Mutating a nanobody against a DUF5329 family protein

The target is a DUF5329 family protein from Desulfocapsaceae: MKVFLLSLIFFATTTTNLAASENRANEEIDYLLNYISESGCTFIRNGKEYPSTKAAEHLQYKYGKVKNRIPDADTFIAKIASASSITRKQYEVQCGDERLPSGKWLKDALESFRLESRHS

The starting nanobody, numbered sequentially along its chain, is: QVQLQESGGGLVQAGGSLRLSCAASGRTLGLYNMGWFRQAPGKEREFVATIRWITGKTYYTDSVKGRFTISRDNAKNTVYLQMNSLKPDDTAVYYCAAARLGSTSKFEPSEAKYWGQGTQVTVSS

Backbone model:
Amino acid sequence: MKVFLLSLIFFATTTTNLAASENRANEEIDYLLNYISESGCTFIRNGKEYPSTKAAEHLQYKYGKVKNRIPDADTFIAKIASASSITRKQYEVQCGDERLPSGKWLKDALESFRLESRHS
Amino acid sequence: QVQLQESGGGLVQAGGSLRLSCAASGRTLGLYNMGWFRQAPGKEREFVATIRWITGKTYYTDSVKGRFTISRDNAKNTVYLQMNSLKPDDTAVYYCAAARLGSTSKFEPSEAKYWGQGTQVTVSS
Repeated sequence: MKVFLLSLIFFATTTTNLAASENRANEEIDYLLNYISESGCTFIRNGKEYPSTKAAEHLQYKYGKVKNRIPDADTFIAKIASASSITRKQYEVQCGDERLPSGKWLKDALESFRLESRHS
Repeated sequence: QVQLQESGGGLVQAGGSLRLSCAASGRTLGLYNMGWFRQAPGKEREFVATIRWITGKTYYTDSVKGRFTISRDNAKNTVYLQMNSLKPDDTAVYYCAAARLGSTSKFEPSEAKYWGQGTQVTVSS
């Protein structure tokens, strides 16, 4: 009886933790894509400027092609959102009077999101 | 959707200090430049200070530089304005505001997406 109850509790806890981990990765990547789309910033890709909604659409398309190889938001930033895979030029973002590499910009946003999520 | 609530206003003598708070509810402030504006009677609302939420980078109008400090607390989702060496000319209703990241750092009132209701600061001579 006690061993059977412990096994059920352990199984339920393990299943919940795996589902929460997968949901967390999807939540964070969806957050980053929305963060891009809603920023109102200008995005620079291979020397051309794009509005924030077009930049998000491009990264969502790029991500969708390789989603099964992107296990978390840190990998999404590093492999999808930081630079062109073909030209290797870094993506940049211009927010008002500030310009910086998109990878750093997204890492800062992800760190902030993770801190806020601990207080939810 | 973001809701902003100011607090900490009041009556203070010249040379004194006050600390204003702007508590945000709803979404995180990471998408915004946060700012304090003030409006004296019969005058237009004017920029006081801004902070970019994620980086903490700050900007001030010249008349408050060195006396006022804007800051943030990520855990409390709150922006502060520490006001030192207050002068009668600082008397105004102080408003918290938020504008999208694509706005300039010293954003105009028309660029603000969200406003608080304001808190009165009165500096007596």

All structures and binding outcomes here are computed predictions, not measurements.

The first design, R100G in the nanobody's CDR3, underperforms the start in silico. The arginine only grazes target E38, S39, G40 and S52, yet with glycine the complex cannot be modelled reliably. Such light contacts do not readily explain the loss.

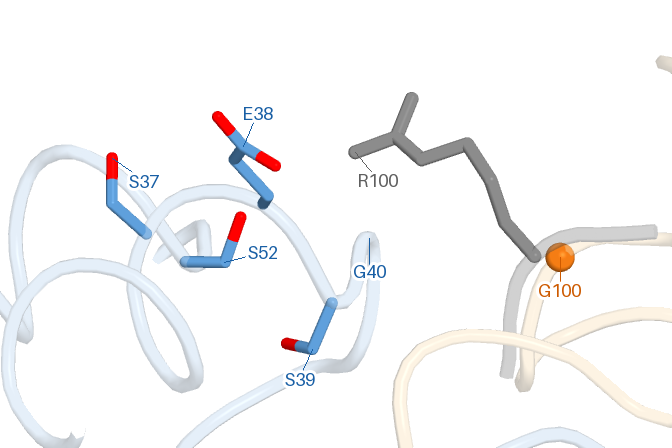
R100G near target E38, S39 and G40, with the old side chain gray, the new one orange and target residues blue. Throughout, dashed lines are the polar contacts of just the one model drawn; only those that persist from model to model count as bonds in the text.

With R100Y at the same position, computed binding goes down sharply, and again no dependable pose emerges. Since tyrosine does worse than having no side chain, a rigid ring may be hard to fit beside target E38 and S39.

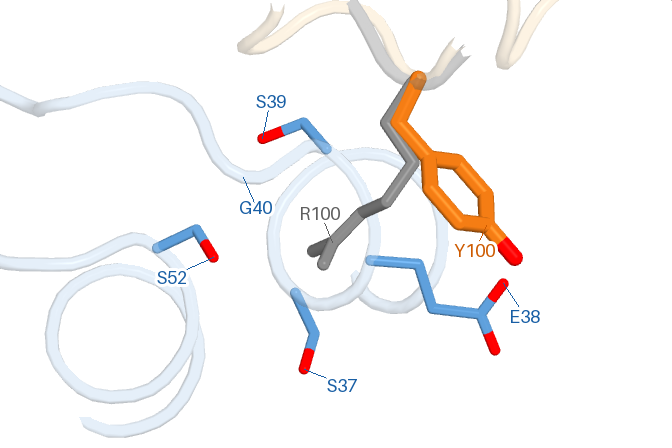
R100Y near target E38, S39 and G40.

G102R, also in CDR3, is predicted to weaken binding greatly. G102 makes a backbone-to-backbone hydrogen bond with target S39, whereas the mutant's placement is uncertain. Two backbones this close probably leave little room for a side chain.

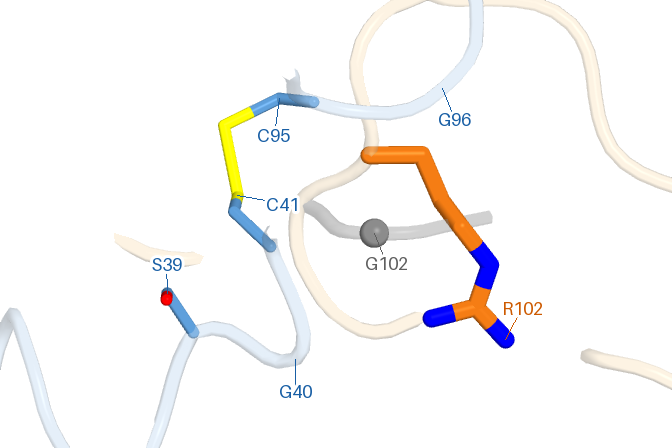
G102R overlaid on the earlier pose, near target S39, C95 and G96.

Next door, L101R scores far below the start. L101 rests against target Y35 and S39 and also bonds to the S39 backbone. With arginine the nanobody finds no clear position, perhaps because a charge is costly where a nonpolar side chain was packed.

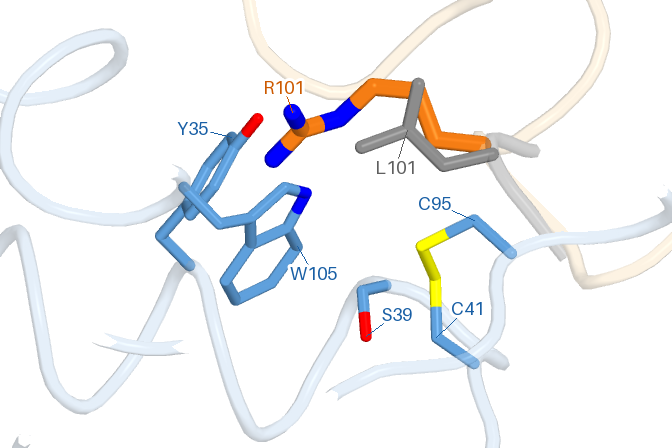
L101R overlaid on the earlier pose, near target Y35, S39 and W105.

T55S in CDR2 outperforms the start in silico and becomes the working design. The mutation removes a methyl group and keeps the hydroxyl. Neither residue touches the target consistently, so contacts do not explain the gain.

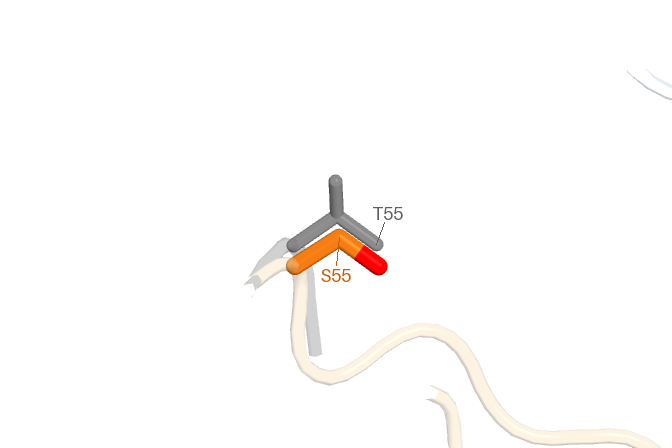
T55S, with no target residue close enough to draw.

G30S+K57Y+G102V, one mutation in each CDR, makes the modelled interaction much weaker. In the working design, G30 brushes target Y35, K57 brushes target E98, and G102 bonds to the backbones of target S39 and G96. The mutant has no reliable pose. Crowding by valine would fit the G102R result, but the three effects cannot be separated.

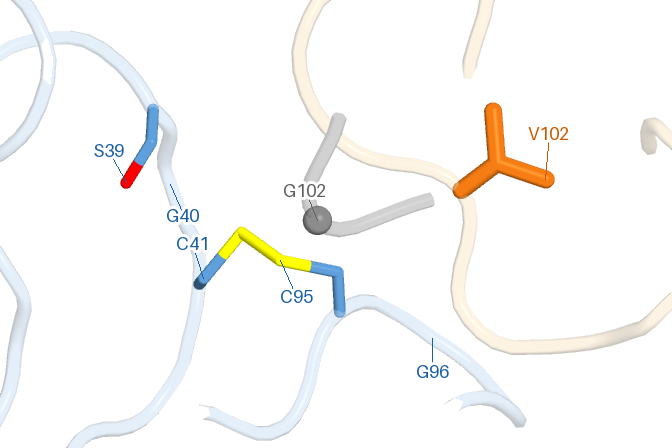
G102V overlaid on the earlier pose, near target S39, C95 and G96.

With F107P in CDR3, computed binding goes up, and the mutation joins T55S in the working design. Neither residue at 107 has a lasting target contact. However, the pose shifts, and R27 in CDR1 now lies against target Y31 and F113 and forms a salt bridge with target E116. Proline may act indirectly by restricting the shape of CDR3.

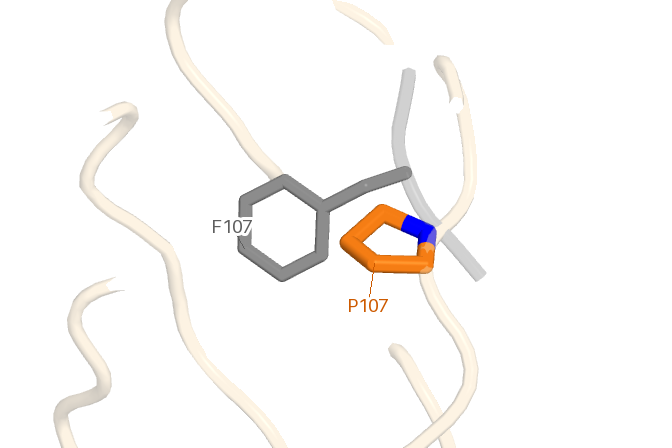
F107P, with no target residue close enough to draw.

G30S+M34I+S105K is predicted to strengthen binding, and all three mutations are carried forward. In CDR1, S30 keeps glycine's backbone hydrogen bond to target Y35, while position 34 has no steady contact either way. In CDR3, K105 packs against target D97, which serine only skimmed, and its positive charge plausibly suits that acid. Nanobody T28 gains packing on target Y31 and Y35, and L31 on target E38, while R27 loses its new contacts. No single mutation can take the credit.

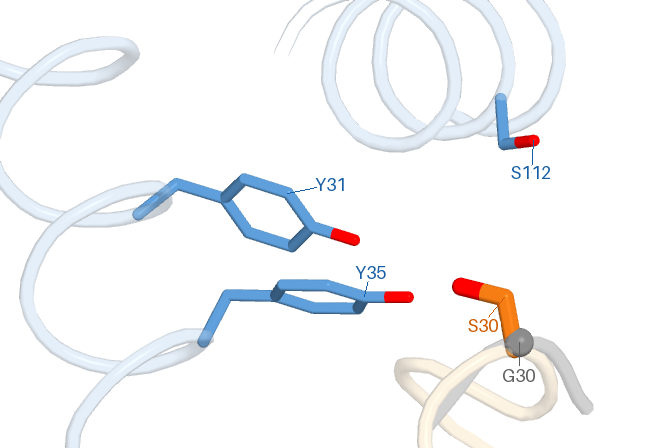
G30S near target Y31, Y35 and S112.

Y59L in CDR2 scores far below this working design. Y59 hydrogen-bonds to target D97, which a leucine side chain cannot do, and the mutant's pose is uncertain. The tyrosine hydroxyl may help to anchor the loop.

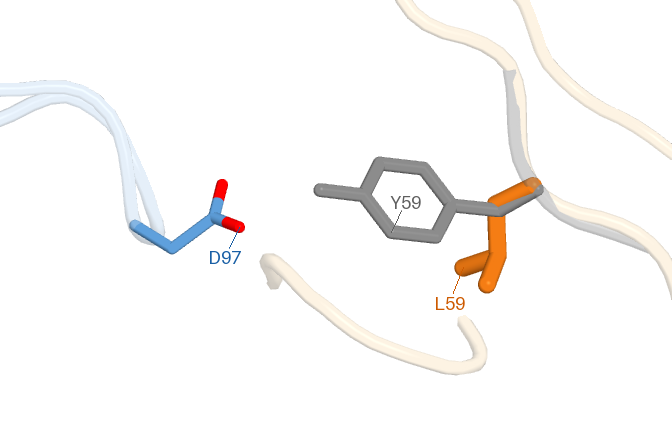
Y59L overlaid on the earlier pose, near target D97.

The modelled interaction gets much weaker with L31P in CDR1. Leucine lies against target Y35, E38 and S39, but proline reaches only Y35. Nanobody T28 loses its packing and S30 its hydrogen bond, suggesting that proline's constrained backbone distorts the loop. A new salt bridge from K105 to target D97 does not compensate.

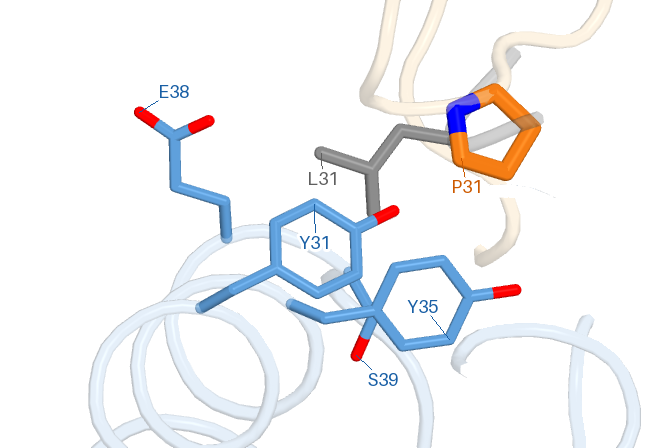
L31P near target Y31, Y35, E38 and S39.

T28Q+L29F+R100S underperforms the working design in silico. In CDR1, Q28 keeps contact with target Y31 but loses Y35, and neither residue at 29 engages the target steadily. By this stage, nanobody R100 has a salt bridge to target E38, a hydrogen bond to its backbone and packing on target S39, whereas serine only grazes that patch. This loss may contribute, though it is not isolated. K105 again gains a salt bridge to target D97.

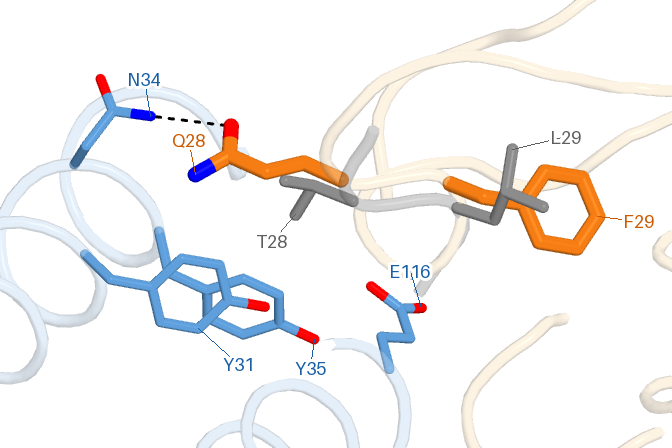
T28Q+L29F near target Y31, N34, Y35 and E116.

Y59G sends computed binding down steeply. Glycine removes both the ring and the hydroxyl available to target D97, and no convincing pose remains. Together with Y59L, this suggests that the position needs tyrosine's reach and polar tip.

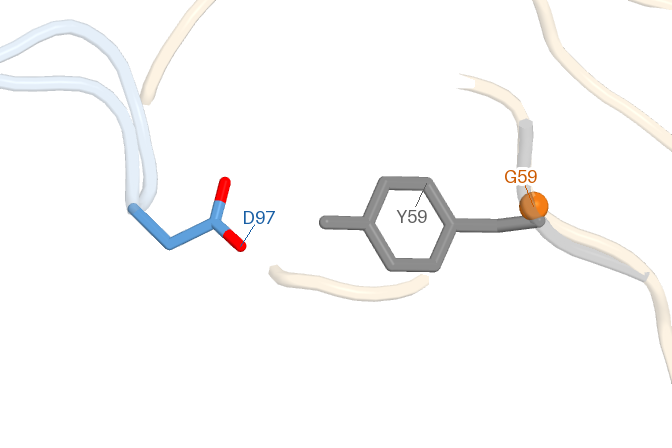
Y59G overlaid on the earlier pose, near target D97.

L31N leaves computed binding about unchanged, and the working design keeps leucine. Asparagine still packs against target Y35, and trades packing on target E38 and S39 for a hydrogen bond to target Y31. Nanobody R27 returns to target Y31, F113 and E116, while T28 loses its packing and R100 its bond to the target E38 backbone. The gains and losses appear to cancel.

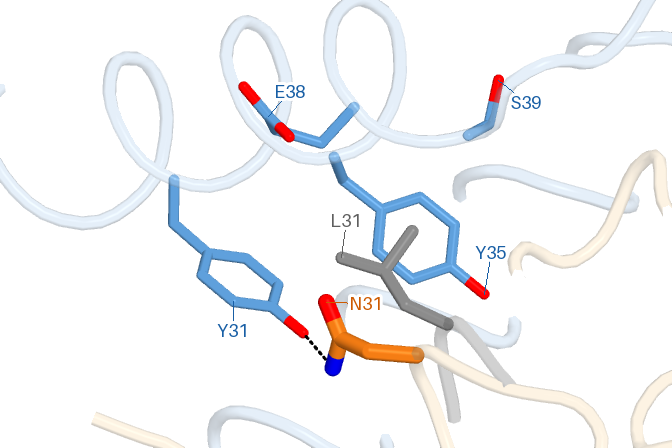
L31N near target Y31, Y35, E38 and S39.

I54S in CDR2 is predicted to weaken binding substantially. Isoleucine sits on a hydrophobic patch formed by target C95, L100 and W105, whereas serine scarcely reaches W105. Target E98 also loses its salt bridge with nanobody R52 and its hydrogen bond to the S55 backbone, and T28 leaves target Y31. Nonpolar bulk here probably helps hold the neighboring polar contacts in place.

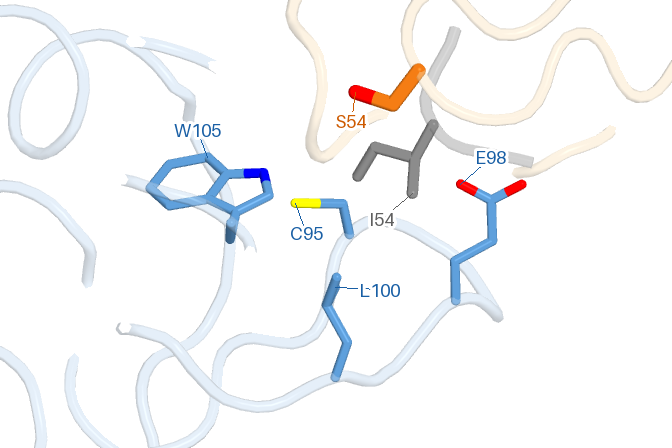
I54S near target C95, E98, L100 and W105.

Y59R underperforms by a wide margin in silico. Arginine could in principle replace tyrosine's hydrogen bond to target D97 with a salt bridge, but the complex cannot be placed with confidence. Opposite charge alone seems no substitute for tyrosine's shape.

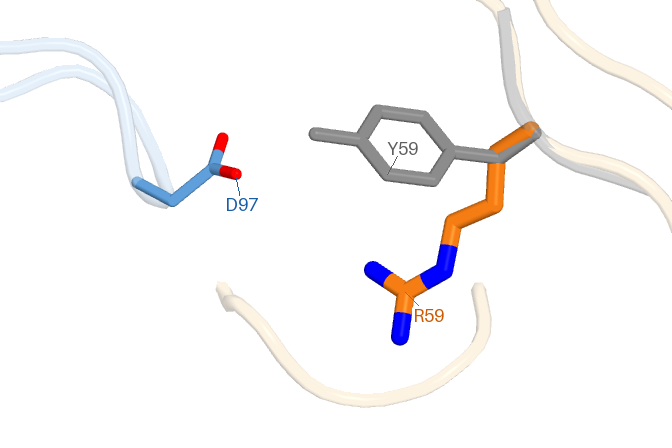
Y59R overlaid on the earlier pose, near target D97.

L31G+G102S+K113H scores far below the working design and yields no reliable pose. It removes the leucine lying on target Y35, E38 and S39, adds a side chain where G102 meets the target S39 backbone, and replaces a CDR3 lysine that forms a salt bridge with target E38. Any of these could contribute.

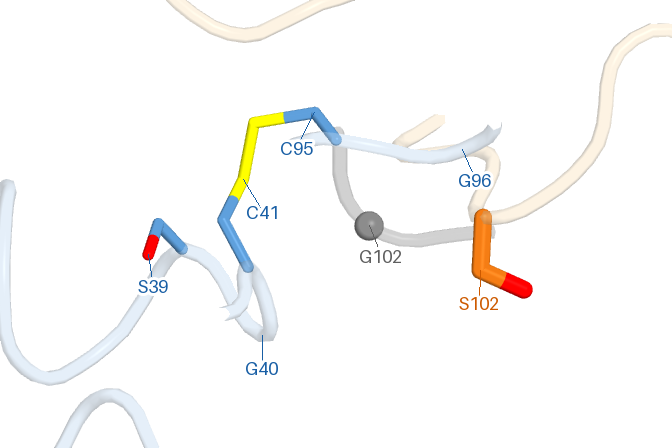
G102S near target S39, G40, C95 and G96.

With L31Y+L101V+G102H, the modelled interaction gets far weaker and the pose is uncertain. Beforehand, L31 rests on the helix bearing target Y35, L101 packs against target C95 and W105, and both L101 and G102 bond to target S39. Valine shortens one side chain while tyrosine and histidine add bulk. The cause is not isolated, though every design replacing G102 fares similarly.

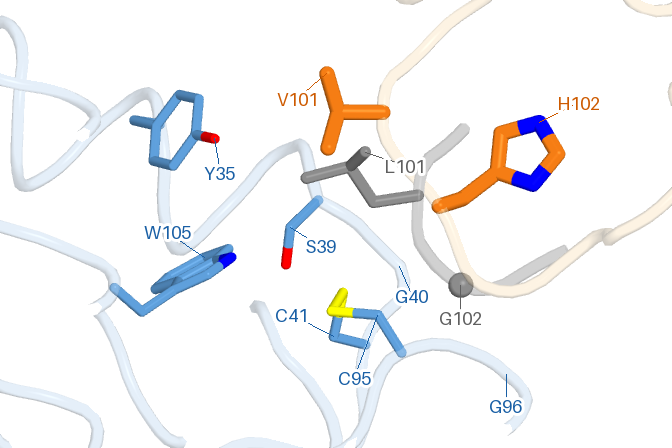
L101V+G102H near target Y35, S39, C95 and W105.

R100F is predicted to weaken binding greatly. Phenylalanine cannot supply arginine's salt bridge or hydrogen bond to target E38, and no clear pose is found. As with R100Y, an aromatic ring seems less well tolerated than a small residue.

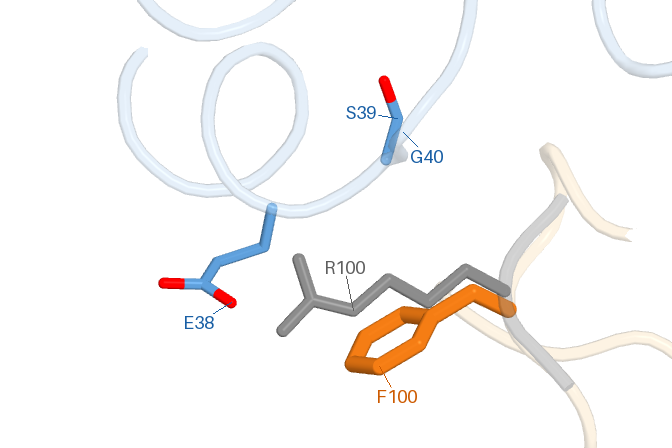
R100F near target E38, S39 and G40.

The best design overall is G30S+M34I+T55S+S105K+F107P, with a confidently modelled interface and computed binding far above the start: QVQLQESGGGLVQAGGSLRLSCAASGRTLSLYNIGWFRQAPGKEREFVATIRWISGKTYYTDSVKGRFTISRDNAKNTVYLQMNSLKPDDTAVYYCAAARLGSTKKPEPSEAKYWGQGTQVTVSS

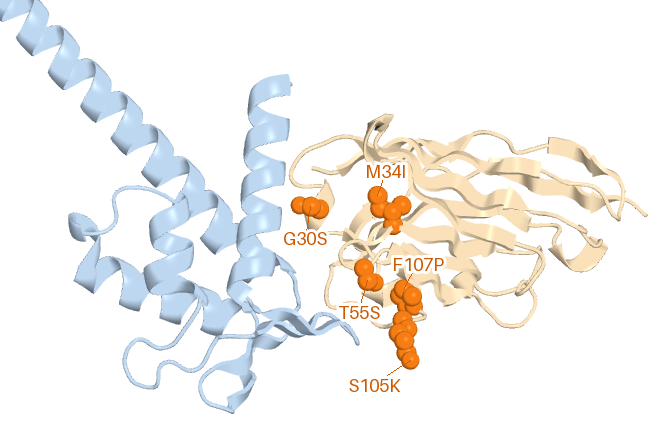
The final complex, with the target pale blue, the nanobody pale orange and side chains that differ from the start as orange spheres.

Against this target, the predictions favor a CDR3 that bonds closely to the target S39 backbone, with glycine at 102 and leucine at 101. Nanobody L101 and I54 supply nonpolar bulk against target C95 and W105. Around them, the target's acids favor positive or hydrogen-bonding partners from the nanobody: R100 and K113 for E38, R52 and S55 for E98, and Y59 and K105 for D97. In CDR1, T28, S30 and L31 cover target Y31 and Y35, with asparagine an even trade at 31. Proline at 107 is favored despite having no steady contact.

The predictions disfavor aromatic or very small residues at nanobody position 100, arginine at 101, added bulk at 102, serine at 54, proline at 31, and all three replacements tried for Y59.